# Side-chain changes in an antibody Fv against LAMTOR5

The target was Ragulator complex protein LAMTOR5 from Percomorphaceae.

Target sequence: MESTLEQHLDDTMKKPAVVGVLCTDQQGHNLGCRGSLTDEHGGVVSVLAKQAAALVKDPTDTPTVCLESESGNILVRSHGTITVAVHKIAS

Starting Fv, numbered sequentially along the heavy (H:) and light (L:) chains: VH: EVQLVESGAEVKKPGSSVKVSCKASGGSFRSYAGSWVRQAPGQGLEWMGRIISGYDYIRYAQKFQGRVTITADESTSTAYMELSSLRSEDTAVYYCARDSFSSDGLYMAYWGQGTTVTVSS VL: QSALTQPASVSGSLGQSVTISCTGTSSDVEDLPGLSWYQQHPGKAPNLMIYDTNRASGVSNRFSGSKSGNTASLTISGLQAEDEADYYCSSLAEGIKSVFGGGTKLTVL

The predicted pose of the binder on its target:
């Protein structure tokens, strides 16, 4: 069976300390999510990734945004036309 | 600084349920990550489950899936573990623990005193 | 079996050093995420000693932790009688699920 977006989300949730995952398109529409990250986060996640790209001089370089807080880390990164956010309960 | 006080010992019949409480002393917690661990007589430690209360995110060890329910009440700073369909092999000391975060995971930083649950006819 | 493997027992003489091993048996536990060590005296609750490779607050510098790959070690130097206890390692296995090793009884001779 081919790997699907749903399978990728499930595999991500199995990684140590992961409690949430969200994939969006370039407009922030939810393509799939699990756990602590939901539809409500789609817009914010896509905007963060877009703004972070503006800070990097090399357009072929895709930055990772790391939001560190007492509730863990949210890592946001674009992969072509898809933005992925992962929430880990770890510091 | 953080102290965890568990409810008192219980004697239960097979087939019944037990609910153990774990109250955090030293004020209210705004976010809570907590584990439940049991230890049968003469045996090792057995992790049962964990709750991340801020996200209502709960995971259980496979062995207890379907029989254990972990909850937390932020207003009373109290966590609960309920184990149903009790059998004699559920006789054990049940510990609550408050988890803390490390760079790559969680660890059980503070422990309650333990609650002895005895299941007998 | 995705358990953590510890020796059932280890022993050492007063004043010597002893090392207790903890090995992950699954590729899912490659770097021992959330590695921690607990000491338990008879009739008492477990007590955190090491988180990752750091000593918990109040723990003697005679205790040290290390890890390499899927194996971790707890080393206790200058053995004292009160070090006689059961020792458990723990790690995350899947997501936020933890597992314990089988425990090691330390006997001080």
């Amino acid at each position: 069976m081919e790997s699907t977006l749903e399978q990728h989300l499930d595999d991500t949730m199995k990684k140590p300390a992961v409690v949430g995952v969200l994939c969006t398109d370039q407009q922030g529409h939810n393509l799939g999510c699990r756990g602590s990250l939901t539809d409500e986060h789609g817009g914010v996640v896509s905007v963060l990734a877009k703004q972070a790209a503006a800070l990097v001089k090399d357009p072929t370089d895709t930055p990772t945004v790391c939001l560190e807080s007492e509730s863990g880390n949210i890592l946001v990164r674009s992969h072509g036309t898809i933005t992925v956010a992962v929430h880990k309960i770890a510091s | 600084e953080v102290q965890l006080v568990e409810s008192g010992a219980e004697v239960k019949k097979p087939g019944s349920s037990v609910k153990v409480s774990c109250k955090a002393s030293g004020g209210s917690f705004r976010s809570y990550a907590g584990s439940w661990v049991r230890q049968a007589p003469g045996q090792g430690l057995e992790w049962m489950g964990r709750i991340i209360s801020g996200y209502d995110y709960i995971r259980y060890a496979q062995k207890f899936q379907g029989r254990v329910t972990i909850t937390a009440d932020e207003s009373t700073s109290t966590a609960y573990m309920e184990l149903s369909s009790l059998r004699s092999e559920d006789t054990a000391v049940y510990y609550c623990a408050r988890d803390s975060f490390s760079s790559d995971g969680l660890y059980m930083a503070y422990w309650g005193q333990g609650t002895t649950v005895t299941v007998s006819s | 079996q995705s358990a953590l493997t510890q020796p059932a027992s280890v022993s050492g003489s007063l004043g010597q050093s002893v090392t207790i091993s903890c090995t992950g048996t699954s590729s899912d536990v490659e770097d021992l995420p959330g590695l921690s060590w607990y000491q338990q005296h008879p009739g008492k609750a477990p007590n955190l000693m090491i988180y990752d490779t750091n000593r918990a607050s109040g723990v003697s510098n005679r205790f040290s932790g290390s890890k390499s790959g899927n194996t971790a070690s707890l080393t206790i130097s200058g053995l004292q009688a009160e070090d006689e206890a059961d020792y458990y390692c723990s790690s995350l296995a899947e997501g936020i699920k933890s597992v314990f090793g089988g425990g090691t009884k330390l006997t001080v001779l």

All structures and binding outcomes were computed predictions rather than measurements.

## Candidate 1

The variant with valine in place of L:Pro33 showed a predicted loss in affinity relative to its parent, the starting design. In CDR-L1, the proline had rested against Pro16 of the target, whereas the valine variant could not be docked with confidence. Proline offers a compact nonpolar ring and restrains its own backbone, and either property may have mattered. The starting design remained the parent.

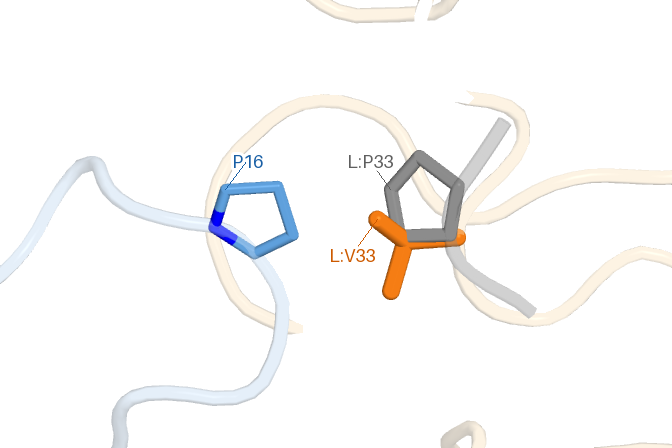
Valine (orange) in place of L:Pro33 (gray), with target Pro16 (blue). In every panel, a dashed line is a polar contact in that particular model; only those that persist from model to model count as bonds in the text.

## Candidate 2

With asparagine in place of H:Ser31 and lysine in place of H:Ser103, the modelled complex seemed more tightly bound. In CDR-H1, H:Ser31 had made no lasting contact, and the asparagine only grazed target Glu70. In CDR-H3, H:Ser103 had brushed target Ala90 and Ser91, while the lysine formed a backbone hydrogen bond to Ser91.

Elsewhere, H:Leu106 lost its packing against target Ile89, as did L:Leu92 against target Pro16. The new hydrogen bond may have outweighed these losses, but neither change could be credited alone. Both were carried forward.

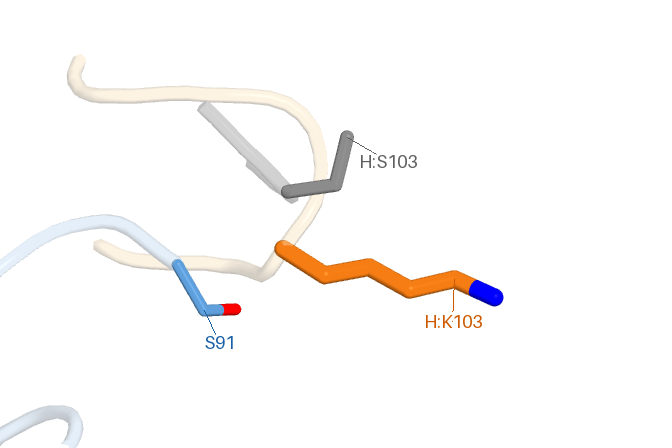
Lysine in place of H:Ser103, with target Ser91.

## Candidate 3

Once leucine stood in place of H:Lys103, the binder was predicted to hold the target far more loosely. The lysine had made a backbone hydrogen bond to target Ser91, but no reliable complex emerged with leucine. A branched hydrocarbon may have suited the polar end of the target chain less well than a flexible, charged side chain. Lysine was retained.

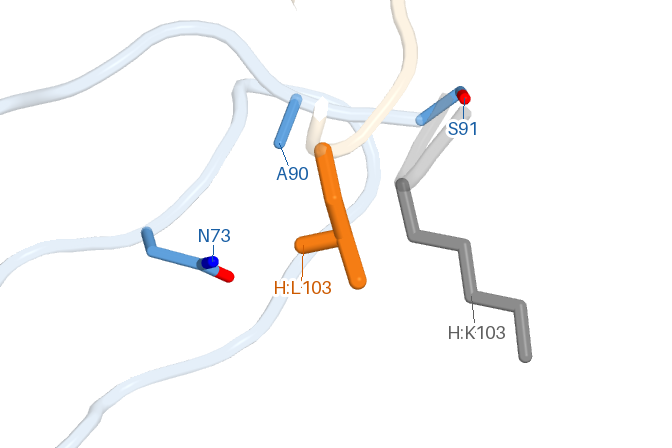
Leucine in place of H:Lys103, with target Asn73, Ala90 and Ser91.

## Candidate 4

In the variant with serine in place of H:Tyr55, computed binding was weaker than in the parent. This CDR-H2 tyrosine had lain against target Ser36 and His87, and without it the binder's placement was uncertain. Serine preserved a hydroxyl group but probably lacked the reach and broad surface of the aromatic ring. The tyrosine stayed.

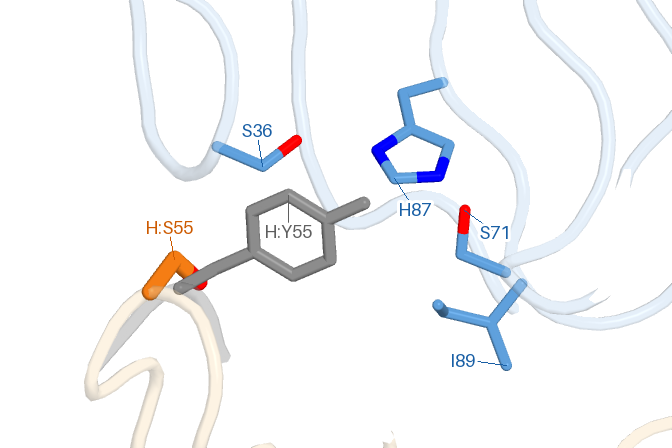
Serine in place of H:Tyr55, overlaid on the parent's pose, with target Ser36, Ser71, His87 and Ile89.

## Candidate 5

Applied to the parent, leucine in place of L:Ile96 strongly disfavored predicted binding. The isoleucine, in CDR-L3, had packed against target Ala17, while the leucine variant found no convincing fit. The two side chains have the same volume and differ in where they branch, so shape seemed to matter here beyond simple hydrophobicity. The change was dropped.

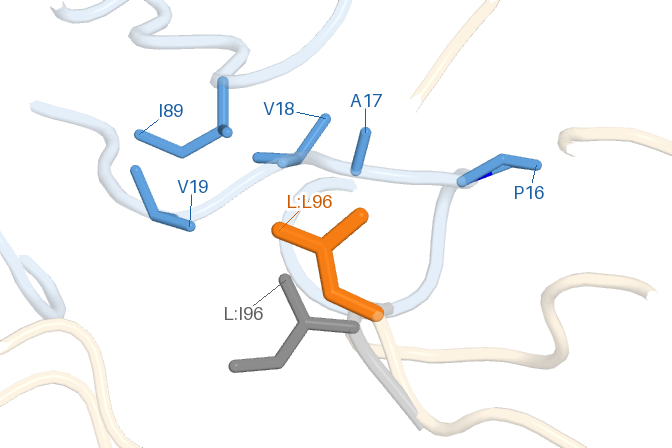
Leucine in place of L:Ile96, overlaid on the parent's pose, with target Pro16, Ala17, Val18, Val19 and Ile89.

## Candidate 6

Assessed against the target, the variant with isoleucine in place of L:Gly95 showed a large loss in predicted affinity. This CDR-L3 glycine had formed backbone-to-backbone hydrogen bonds with target Lys14 and Ala17. The variant gave no dependable structure. Such bonds bring two main chains close together, and a bulky, β-branched residue may have been hard to accommodate there. The parent was kept.

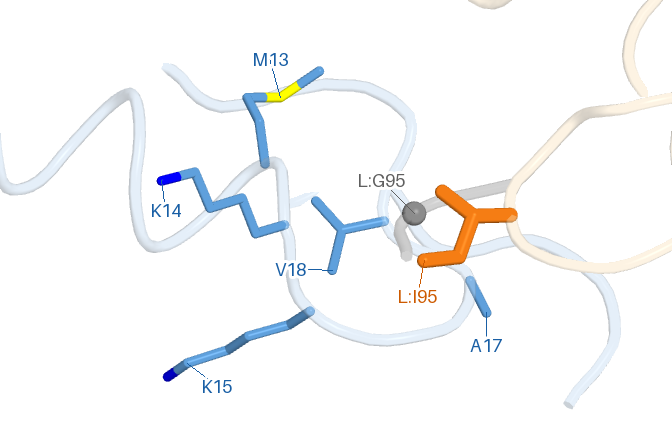
Isoleucine in place of L:Gly95, with target Met13, Lys14, Lys15, Ala17 and Val18.

## Candidate 7

With tyrosine in place of L:Gly95, the computed complex seemed much more loosely bound. Where glycine had paired with the main chain of target Lys14 and Ala17, the arrangement was now unresolved. Tyrosine is not β-branched, so branching alone was unlikely to explain the sensitivity of this position. The tyrosine was discarded.

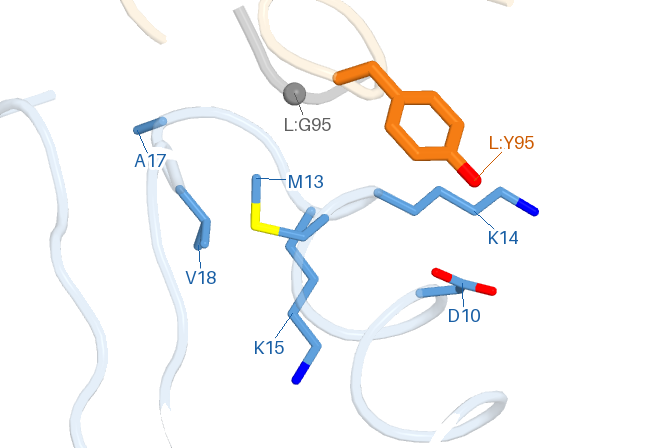
Tyrosine in place of L:Gly95, with target residues including Asp10, Lys14 and Ala17.

## Candidate 8

Once it carried alanine in place of H:Gly105 and proline in place of L:Gly95, the Fv was expected to bind far more loosely. H:Gly105, in CDR-H3, had only skimmed target Ala90, and neither new residue could be placed reliably. Proline has no amide hydrogen and restricts the backbone, so it could have disrupted the bonds from L:Gly95 to target Lys14 and Ala17. The alanine's share was unknown, and neither change was kept.

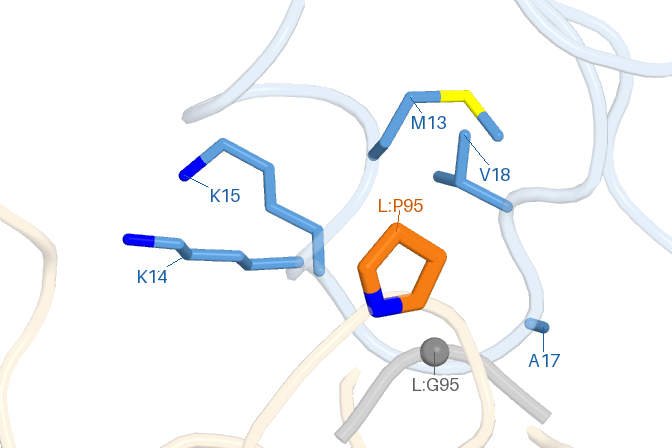
Proline in place of L:Gly95, with target Met13, Lys14, Lys15, Ala17 and Val18.

## Candidate 9

In the variant with serine in place of L:Gly95, the predicted association was much weaker than in the parent. The backbone pairing with target Lys14 and Ala17 gave way to a poorly defined complex. Because even a small side chain was costly, the site probably required either glycine's lack of bulk or a backbone conformation that other residues adopt with difficulty. Glycine remained.

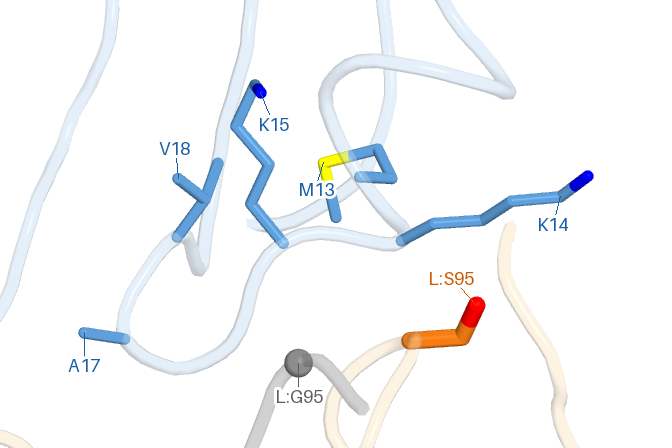
Serine in place of L:Gly95, with target Met13, Lys14, Lys15, Ala17 and Val18.

## Candidate 10

Introduced into the parent, serine in place of H:Gly105 disfavored modelled binding. The glycine had made glancing contact with target Ala90, and the serine made no persistent contact at all. So small a difference hardly explained the result, although CDR-H3 may have relied on glycine's flexibility. The serine was not carried forward.

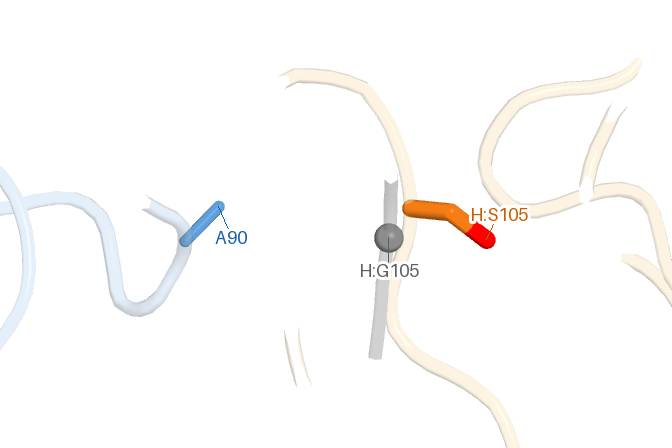
Serine in place of H:Gly105, with target Ala90.

## Candidate 11

The variant with arginine in place of H:Gly54 showed a computed gain in affinity. In CDR-H2, the glycine had lacked a stable partner on the target, whereas the arginine just reached target Ser71. A salt bridge also appeared elsewhere, between L:Glu30 and target Lys88.

Arginine's length and hydrogen-bond donors suit a serine hydroxyl some distance away. The direct contact was light, however, so part of the gain may have come from a shift in how the Fv sat. This candidate became the parent.

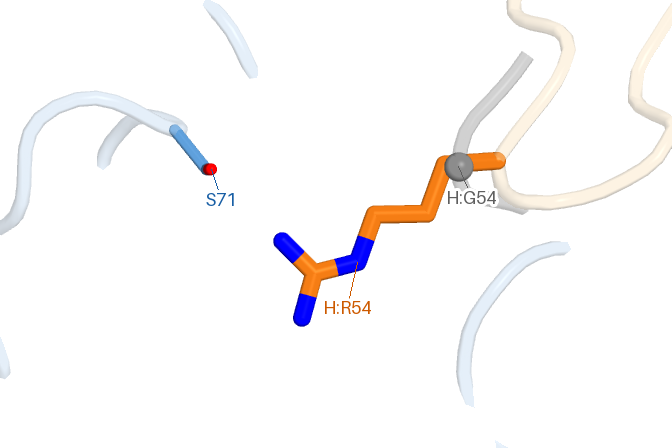
Arginine in place of H:Gly54, with target Ser71.

## Candidate 12

With tryptophan in place of L:Glu94 and valine in place of L:Gly95, the predicted complex seemed far more loosely bound. In the parent, the glutamate had packed against target Lys14, and the glycine had bonded to the backbone of Lys14 and Ala17. The variant had no trustworthy binding geometry. Earlier candidates suggested that losing the glycine was sufficient cause, leaving the effect of tryptophan undetermined. Both changes were set aside.

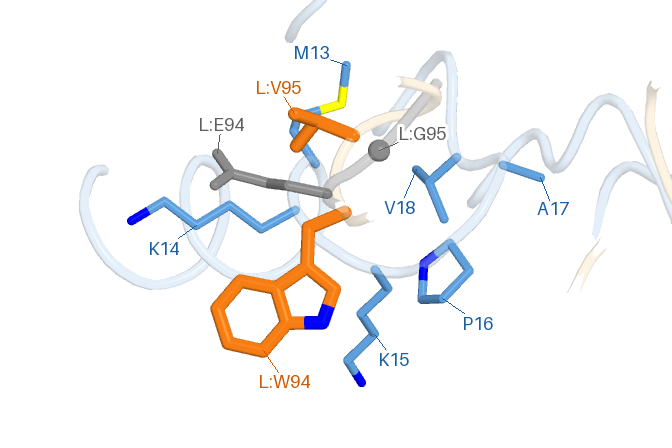
Tryptophan in place of L:Glu94 and valine in place of L:Gly95, overlaid on the parent's pose, with target Met13 through Val18.

## Candidate 13

Once proline stood in place of H:Phe101, the binder was predicted to hold the target more tightly. The CDR-H3 phenylalanine had packed against target Ile89. Proline made no consistent contact, and H:Ile52 also lost its packing against Ile89.

These lost contacts did not explain the gain. Proline may have steadied a useful loop conformation, or removing the aromatic ring may have let neighboring residues settle better. The proline was carried forward in the new parent.

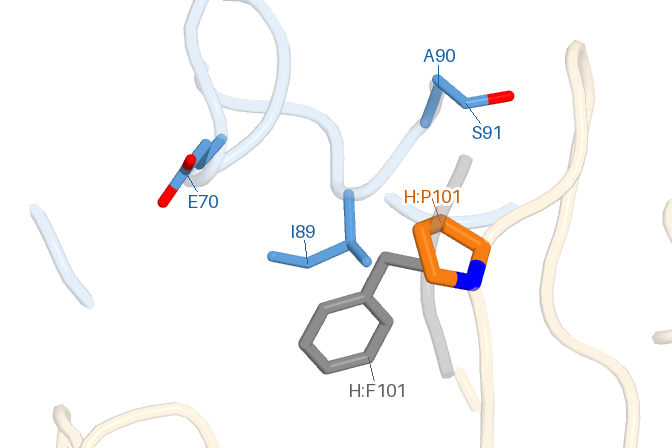
Proline in place of H:Phe101, with target Glu70, Ile89, Ala90 and Ser91.

## Candidate 14

In the variant with threonine in place of H:Lys103 and phenylalanine in place of H:Leu106, modelled binding was far weaker than in the parent. By this stage the lysine only brushed target Ala90, and the leucine had regained its packing against target Ile89. Threonine lay against target Glu70, while phenylalanine met both Ala17 and Ile89.

The added contacts thus gave no account of the loss. The larger ring may have displaced CDR-H3, or the lysine's charge may have been missed, but the effects could not be separated. The parent was kept.

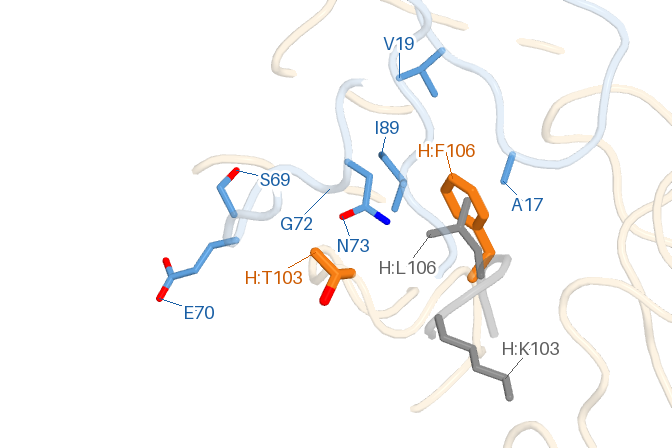
Threonine in place of H:Lys103 and phenylalanine in place of H:Leu106, with the parent overlaid on the new pose and target residues including Ala17, Glu70 and Ile89.

## Candidate 15

Applied together, methionine in place of H:Gly105 and tyrosine in place of L:Glu94 strongly disfavored computed binding. The glycine had grazed target Ile89, and methionine grazed Ala90 instead. Tyrosine packed against target Lys14 as glutamate had, but without a complementary charge.

H:Tyr55 gained packing against target Ile89, while L:Leu92 lost its hold on target Pro16 and Ala17. One or both larger side chains may have pushed part of CDR-L3 off that target loop. Neither was retained.

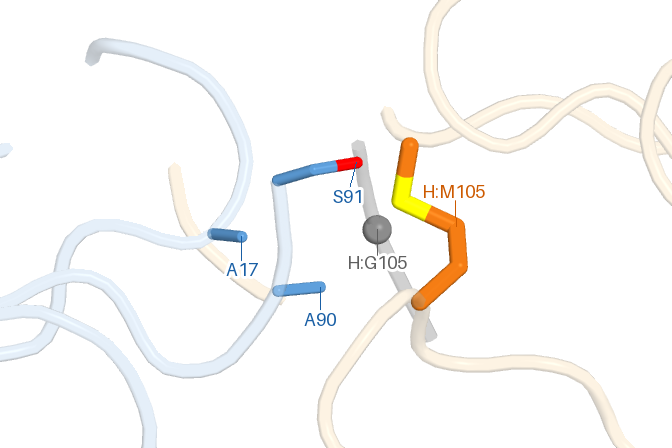
Methionine in place of H:Gly105, with target Ala17, Ala90 and Ser91.

## Candidate 16

Assessed against the target, the variant with tyrosine in place of H:Pro101 showed a large predicted loss in affinity. Proline had made no lasting contact, whereas tyrosine packed against target Ile89 and Ala90 and formed a backbone hydrogen bond to Ser91. H:Ile52 also recovered its contact with Ile89.

Both aromatic residues tried here touched more of the target than proline did, yet fared worse. This suggested that the position mattered chiefly through loop shape. Proline stayed.

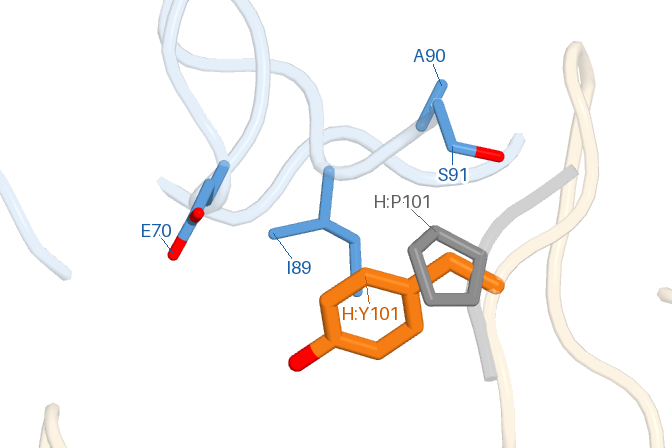
Tyrosine in place of H:Pro101, with target Glu70, Ile89, Ala90 and Ser91.

## Candidate 17

With glutamate in place of L:Gly95, the modelled complex seemed much more loosely bound. Glutamate preserved the backbone hydrogen bonds to target Lys14 and Ala17 and added packing against Lys14, but neighboring L:Glu94 lost its own contact with that lysine. Keeping the hydrogen bonds was evidently not enough. A side chain here may have strained the loop or crowded its neighbor, and the change was dropped.

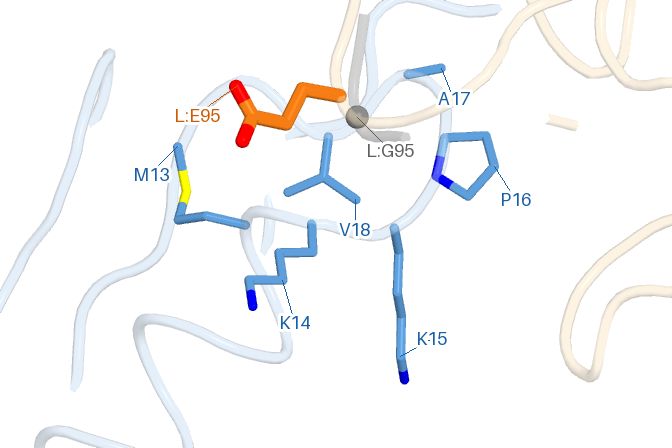
Glutamate in place of L:Gly95, with target Met13 through Val18.

## Candidate 18

Once it carried histidine in place of H:Leu106, the Fv was expected to bind far more loosely. Both side chains packed against target Ile89, so the difference probably lay in the quality of the contact. A flat, polar imidazole is costlier to remove from water and may have matched the aliphatic isoleucine less well. Leucine was retained.

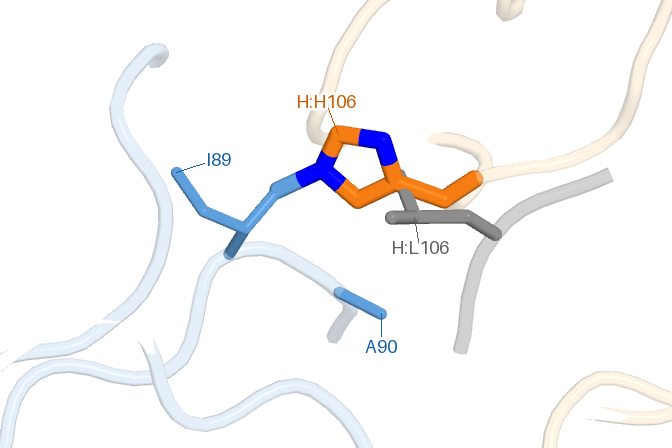
Histidine in place of H:Leu106, with target Ile89 and Ala90.

## The resulting design

Candidate 13 was the best overall, with much better predicted binding than the starting Fv, although its interface was modelled with only moderate confidence. It carried asparagine in place of H:Ser31, arginine in place of H:Gly54, proline in place of H:Phe101 and lysine in place of H:Ser103. The light chain was unchanged.

Final sequence: VH: EVQLVESGAEVKKPGSSVKVSCKASGGSFRNYAGSWVRQAPGQGLEWMGRIISRYDYIRYAQKFQGRVTITADESTSTAYMELSSLRSEDTAVYYCARDSPSKDGLYMAYWGQGTTVTVSS VL: QSALTQPASVSGSLGQSVTISCTGTSSDVEDLPGLSWYQQHPGKAPNLMIYDTNRASGVSNRFSGSKSGNTASLTISGLQAEDEADYYCSSLAEGIKSVFGGGTKLTVL

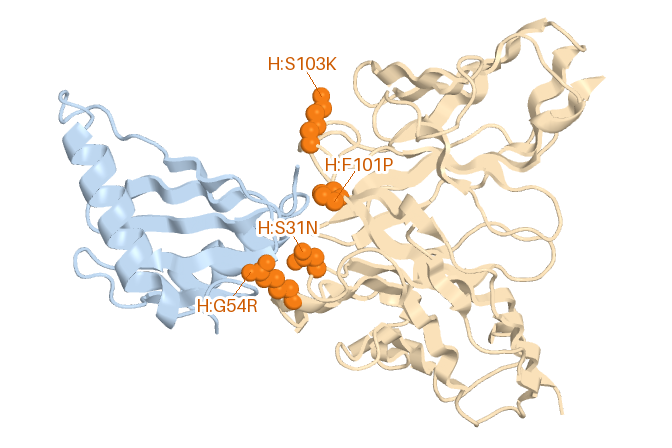
The whole final complex, with the target in pale blue, the binder in pale orange and side chains that differ from the start as orange spheres.

## What the predictions favored against LAMTOR5

Along target Lys14 to Ala17, the predictions favored backbone pairing through L:Gly95, where every replacement tried, alone or with another change, came with a large loss. Around it, L:Pro33 and L:Leu92 supplied nonpolar packing against target Pro16, with the leucine also reaching Ala17. L:Glu94 lay against target Lys14, although its charge was never tested in isolation. L:Ile96 was strongly preferred to leucine, despite not being among the main final contacts.

In CDR-H2, the favored design used large side chains. The aromatic H:Tyr55 covered target Ser36 and His87, and the long, polar H:Arg54 hydrogen-bonded to target Ser71 in the final model. H:Tyr57, which was never varied, packed against target Met13, Val19 and Gly35. In CDR-H3, the predictions favored aliphatic H:Leu106 against target Ile89, together with H:Pro101, H:Lys103 and H:Gly105, which touched little and may have shaped the loop.

The predictions argued against adding side chains at L:Gly95 or H:Gly105, shrinking H:Tyr55, or putting an aromatic ring in place of H:Pro101, leucine in place of H:Lys103 or a polar ring in place of H:Leu106. Additional contacts alone were an unreliable guide to tighter predicted binding.